Tuning a nanobody against a Tenacibaculum DUF2958 protein

The target is a DUF2958 domain-containing protein from the bacterium Tenacibaculum, and the sequence used here may be just one domain of it.

Target: MELLTDTLRKRFQEIGRQDNTSDPIVIAKFFNPSGAGTWFATEYYPEDQVFYCYVTGLFEDEWGYTSLIEMKAYKSQFGLGIERDICFQEQRFSKIKEIHGE

The binder is a 122-residue nanobody, numbered sequentially along its chain rather than by an antibody scheme.

Starting design: EVQLQASGGGFVQPGGSLRLSCAASGSTPSLTAVGWFRQAPGKEREFVSAINVFRDEKSYYADSVKGRFTISRDNSKNTVYLQMNSLRAEDTATYYCAPGLLWLLGGEEGYWGQGTQVTVSS

The site spans strands, loops and a helix of the target. The nanobody's CDR1 and CDR2 loops sit around a strand bearing target Y65, near V50 and the acidic D48 and E62, while CDR3 lies against the target's hydrophobic W39, L58, F59 and M71.

Nothing here is measured in a lab: both the structures and the outcomes are computed. Each trial makes replacements in the binder and is compared with the running best.

What happens with F54P and L102K? In CDR2, F54 rests against target D48, V50 and Y65. In CDR3, L102 contacts target W39, E70, M71 and I82.

Result: The modelled interface deteriorates, and no reliable pose emerges. Losing an aromatic ring and putting a charge into a mostly hydrophobic patch could each be responsible. The starting design stays.

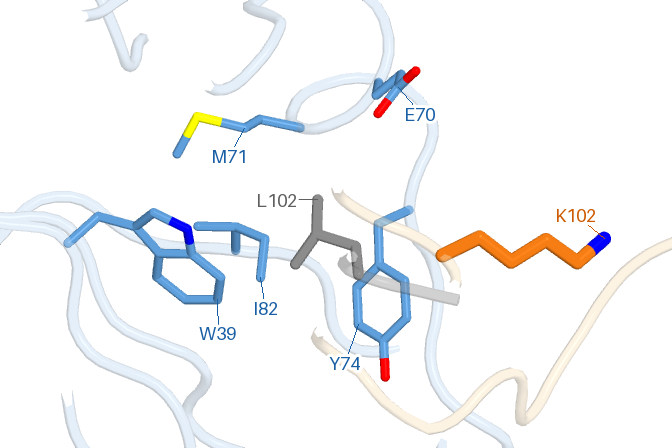
L102K beside target W39, E70, M71, Y74 and I82, with the old side chain gray, the new one orange and target residues blue. These views use one predicted model apiece and draw its polar contacts as dashes; a bond that most other predictions lack is treated as absent in the text.

What does E109G do? This CDR3 glutamate has no consistent contact with the target.

Result: The variant outperforms the start in silico by a wide margin and becomes the running best. The pose shifts, leaving G109 just grazing target Y74 through Q77. Binder V2, P99 and the L101 backbone pick up target E70, while binder F47 and L102 lose some contacts. Glycine may let the loop settle differently, and shedding a negative charge may help against an acidic target.

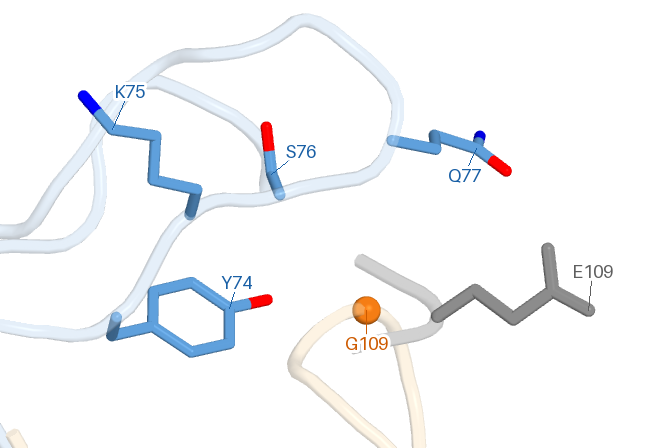
E109G near target Y74, K75, S76 and Q77, with the old binder laid onto the new pose.

How does T32I fare? In CDR1, T32 nestles against target V50, Y65, T66 and S67.

Result: It underperforms in silico and is dropped. Isoleucine keeps the other contacts but loses target T66. A larger side chain with no hydroxyl probably fits this partly polar spot less well.

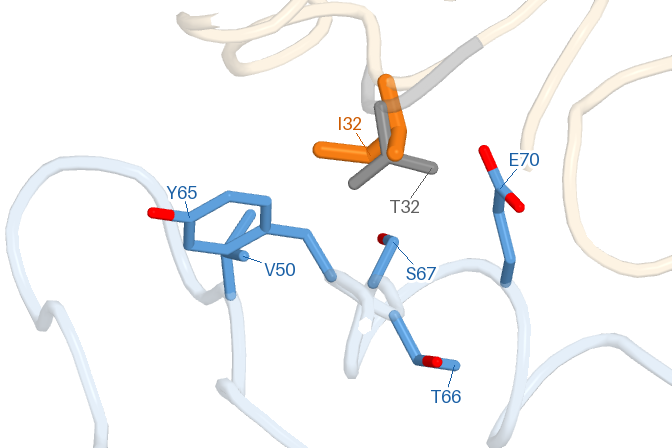
T32I among target V50, Y65, T66, S67 and E70.

What about P29S with F54Y? P29, in CDR1, leans on target I69, and F54 now lies against target Y45, D48, V50 and Y65.

Result: The modelled interface improves, and both replacements join the running best. Y54 keeps the ring's contacts and adds a hydrogen bond to target D48, while S29 only brushes target E47, D48 and V50. Binder S30 moves from target D48 to S67 and I69, and binder R55 gains a hydrogen bond to target Y45. The new hydroxyl or a more flexible CDR1 could explain the gain.

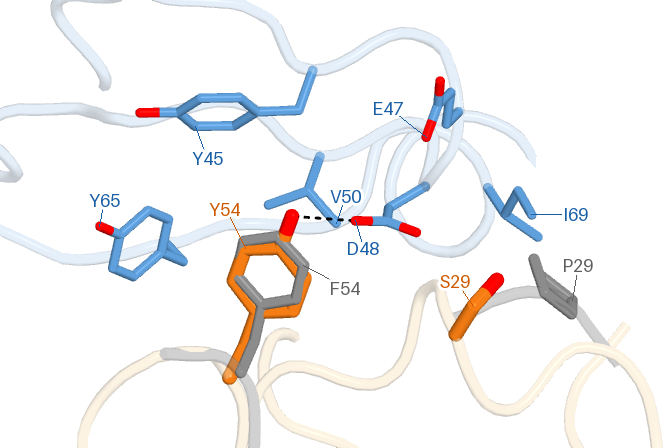
F54Y and P29S with target Y45, E47, D48, V50, Y65 and I69.

What comes of T32H and G106I? T32 retains its packing and here hydrogen-bonds to the backbone of target Y65. G106, in CDR3, lightly touches target F59.

Result: The modelled interface deteriorates sharply, so neither is kept. In a shifted pose, H32 only skims target D48 and V50, and I106 meets target Y74. Histidine may be too bulky for the threonine's niche, though either replacement could be at fault.

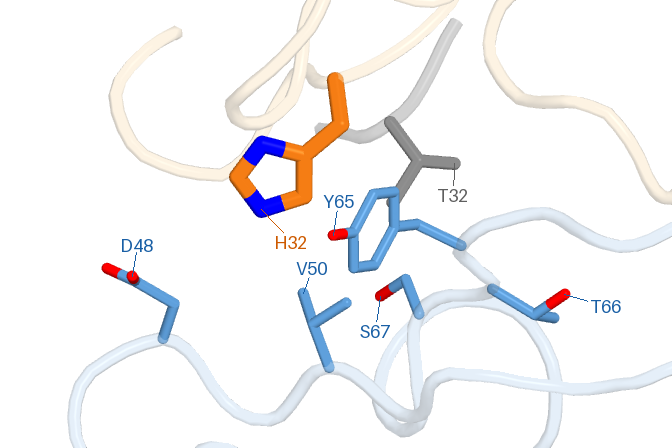
T32H with target D48, V50, Y65, T66 and S67.

How do S29I and L101F compare? S29 is at the fringe, by target E47, D48 and V50. L101, in CDR3, contacts target W39, E70, M71 and Y74, and its backbone hydrogen-bonds to E70.

Result: The pair underperforms badly in silico and is discarded. I29 reaches target I69 and F101 adds target T66 and I82, but the backbones of binder S30 and G100 lose hydrogen bonds to target S67 and E70, respectively. The extra bulk may nudge both loops out of place.

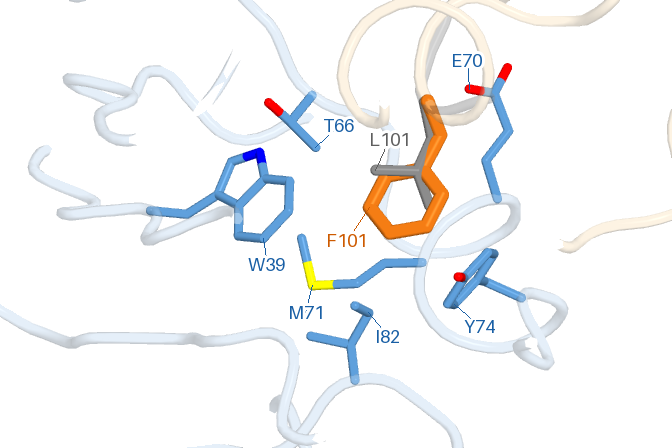
L101F among target W39, T66, E70, M71, Y74 and I82.

What follows from N52R and P99D? N52, in CDR2, makes no lasting target contact, and P99, in CDR3, rests on target E70.

Result: This variant outperforms the running best in silico and takes its place. R52 hydrogen-bonds to the backbone of target W63, while D99 hardly touches target E70. The pose shifts: binder F47 and Y60 meet target F59, binder D56 meets target Y65, and binder S30 lets go of target S67 and I69. Arginine's reach plausibly supplies an anchor that asparagine cannot, though this trial alone cannot assign the credit.

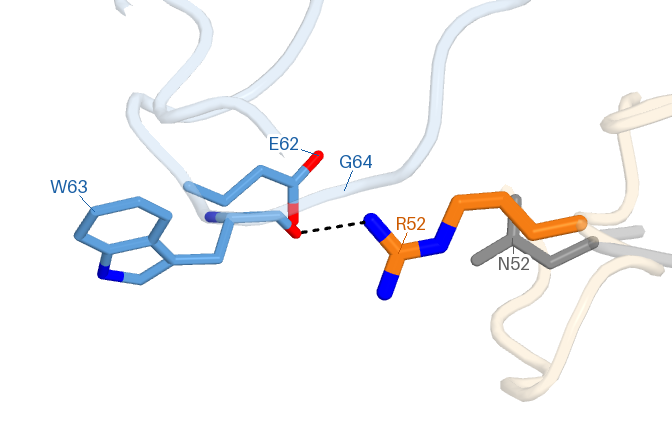
N52R beside target E62, W63 and G64.

What is the effect of L104F and G106K, both in CDR3? L104 sits on target F59, and the G106 backbone now hydrogen-bonds to target Y74.

Result: The modelled interface deteriorates, and the running best stands. The pose moves, with F104 on target V55 and L58 and K106 also on L58. Both positions give up their old partners, and binder L101 and L102 lose target F59 and W39, respectively. The larger side chains seem to disturb how the loop sits.

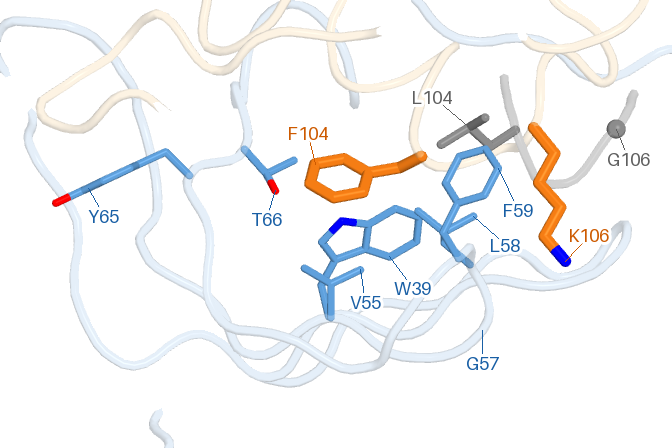
L104F and G106K near target W39, V55, L58 and F59, with the old binder laid onto the new pose.

Where do Y54E and G107S lead? Y54 hydrogen-bonds to target D48 and lies against V50 and Y65. G107, in CDR3, skims target K75, S76 and Q77.

Result: The variant falls far behind in silico, with no dependable pose, and is set aside. Glutamate removes the ring and would put a negative charge beside target D48, a likely penalty, but the serine may contribute too.

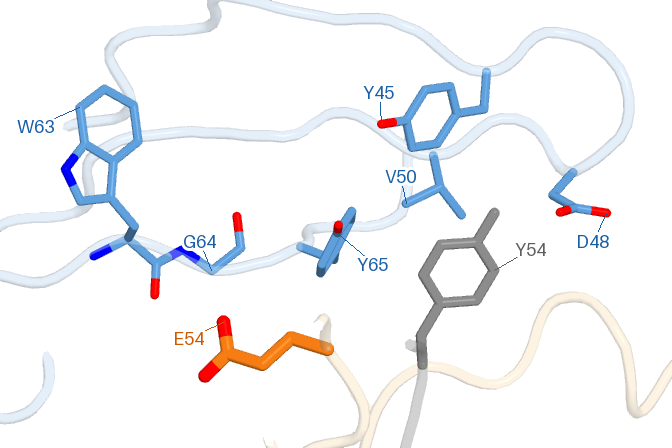
Y54E with target Y45, D48, V50 and Y65, the variant laid onto the earlier design's pose.

What does G107D do by itself? The glycine has only its glancing contact with target K75, S76 and Q77.

Result: The modelled interface deteriorates greatly, so glycine stays. D107 touches and hydrogen-bonds to target Y74, but binder R55, Y60 and L101 lose contacts with target Y45, E62 and F59, respectively. The loop may need a backbone shape that glycine adopts most easily.

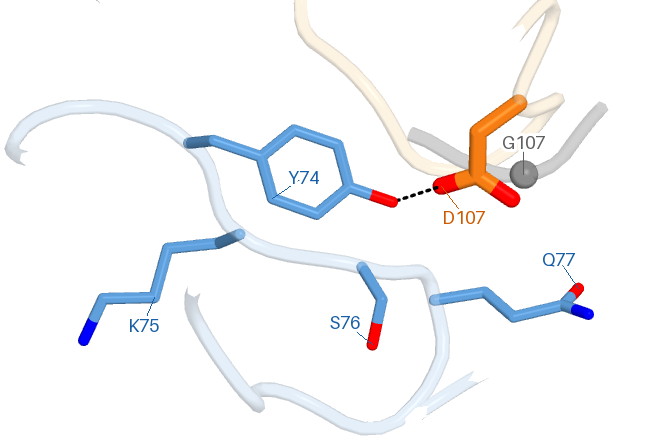
G107D near target Y74, K75, S76 and Q77, with the old binder laid onto the new pose.

What if D99P restores the original proline? D99 makes only faint contact with target E70.

Result: The modelled interface is essentially unchanged, and the running best keeps D99. Proline touches target E70 just as lightly. Since this variant retains R52, the earlier gain appears to come from N52R.

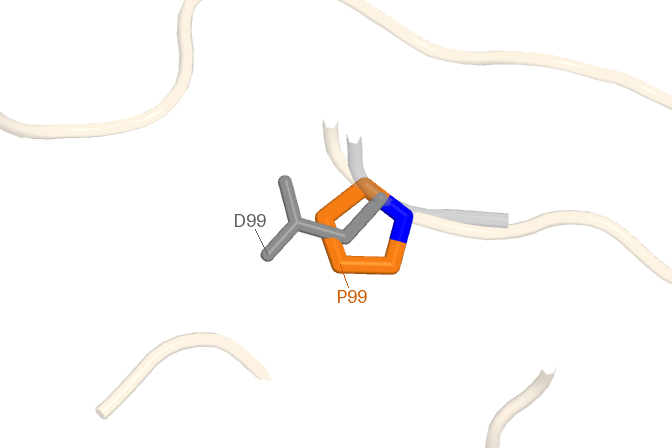
D99P, with no target residue close enough to be drawn.

How does T32F play out? T32 still sits among target V50, Y65, T66 and S67.

Result: It underperforms heavily in silico and is not kept. F32 holds on to target V50 and S67 but loses Y65 and T66, and binder R52 loses its hydrogen bond to target W63. As with isoleucine and histidine, the space seems too tight for something larger than threonine.

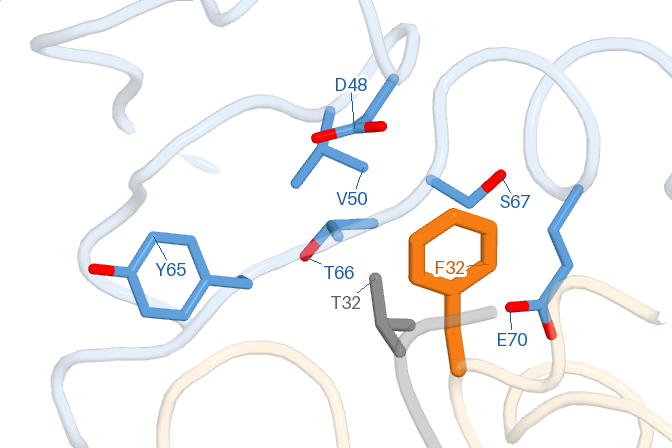
T32F among target D48, V50, Y65, T66, S67 and E70.

What about S30R with G106Q? S30, in CDR1, grazes target D48, V50, S67 and I69, and G106 has its backbone hydrogen bond to target Y74.

Result: The modelled interface deteriorates, and both are dropped. R30 lies against target D48, while Q106 loses the hydrogen bond and merely brushes target L58 and F59. Position 106 may need to stay small, but its replacements all come paired with another change.

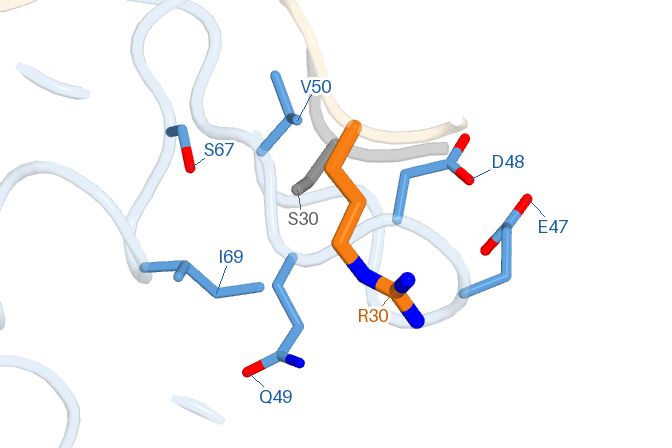
S30R near target E47, D48, V50, S67 and I69.

What happens when S29R accompanies Y54F? S29 just touches target E47 and D48, while Y54 packs against target D48, V50 and Y65 and hydrogen-bonds to D48.

Result: The two designs are about level in silico, so the running best remains. F54 keeps the packing without the hydrogen bond. R29 contacts target E47 and D48, and both it and binder S30 gain hydrogen bonds to the target backbone there. Either the tyrosine hydroxyl matters little or these contacts compensate.

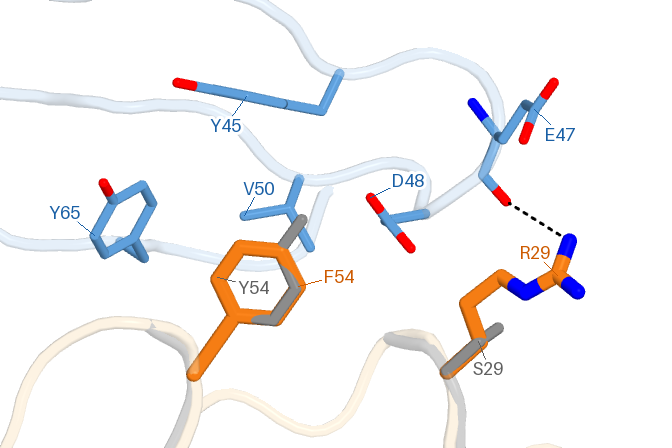
Y54F and S29R with target Y45, E47, D48, V50 and Y65.

How does G107Q fare? It puts an uncharged side chain where glycine skirts target K75, S76 and Q77.

Result: The modelled interface deteriorates steeply, and glycine is retained. Q107 finds no stable partner, and binder R55, L101 and L102 lose contacts with target Y45, F59 and W39, respectively. With aspartate and glutamine both costly, loop shape is a likelier explanation than charge.

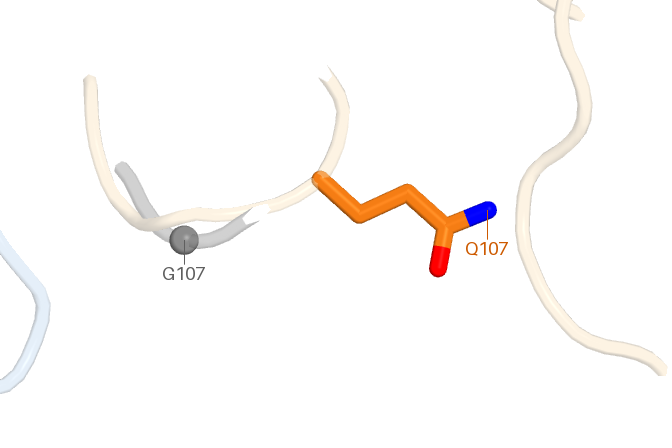
G107Q, with the old binder laid onto the new pose and no target residue close enough to be drawn.

What do L101I and L102F do? L101 lies on target L58 and F59, and L102 on target W39, E70, M71, Y74 and I82. Both backbones hydrogen-bond to target E70.

Result: The pair underperforms by a large margin in silico and is dropped. I101 keeps its hydrogen bond but moves to target W39 and E70, F102 has no persistent contact, and binder F47 and L104 lose target F59. Both new residues are hydrophobic, so shape probably matters here as well as greasiness.

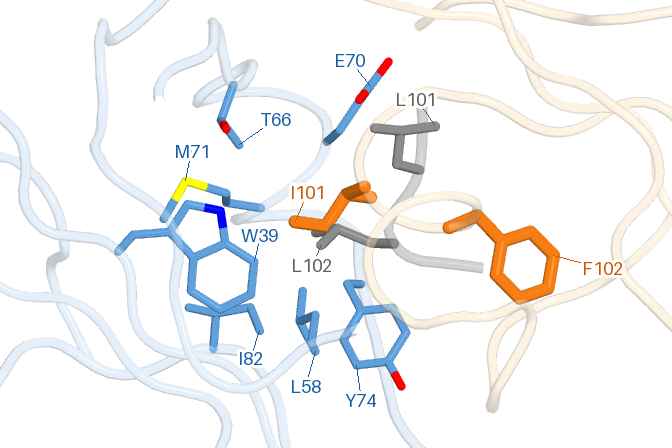
L101I and L102F with target W39, L58, T66, E70, M71, Y74 and I82.

The best design overall is the one from the seventh trial, carrying P29S, N52R, F54Y, P99D and E109G. Its interface is confidently predicted, and it far outperforms the start in silico.

Final design: EVQLQASGGGFVQPGGSLRLSCAASGSTSSLTAVGWFRQAPGKEREFVSAIRVYRDEKSYYADSVKGRFTISRDNSKNTVYLQMNSLRAEDTATYYCADGLLWLLGGEGGYWGQGTQVTVSS

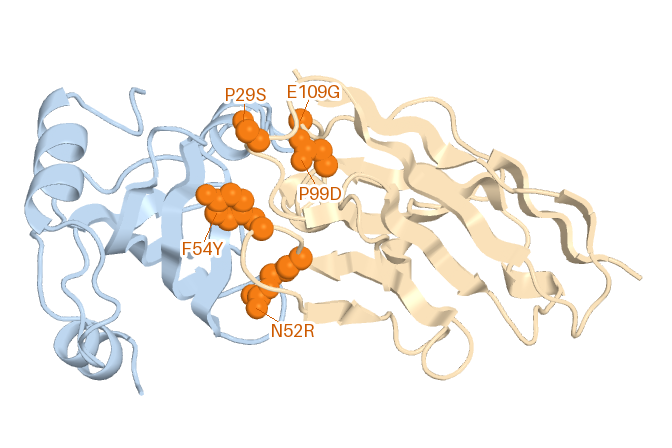
The whole final complex, with the target pale blue, the binder pale orange and the side chains that differ from the start as orange spheres.

So what does this target want? Around target Y65, the predictions favor a small threonine at binder position 32, an arginine at 52 that reaches the backbone of target W63, and an aromatic ring at 54 against target D48, V50 and Y65. Nearby, binder K58 forms salt bridges with target E60 and E62, and binder F47 and Y60 cover target F59, although no trial tests these three.

In CDR3, the predictions favor keeping the leucines: binder L102 in the patch around target W39, M71 and I82, and binder L101, L104 and the untested L105 around target L58 and F59. Backbone hydrogen bonds to target E70, Y74 and K75 also hold this loop. Glycine is favored at binder 107, over glutamate at 109 and, less certainly, at 106, while 99 accepts proline or aspartate.

The changes to avoid are extra bulk at binder 32 and side chains at 107. Judging from paired replacements, so are losing the ring at 54 and trading the CDR3 leucines for charged or aromatic residues. A new contact at the replaced position often fails to help in these models when contacts elsewhere are lost.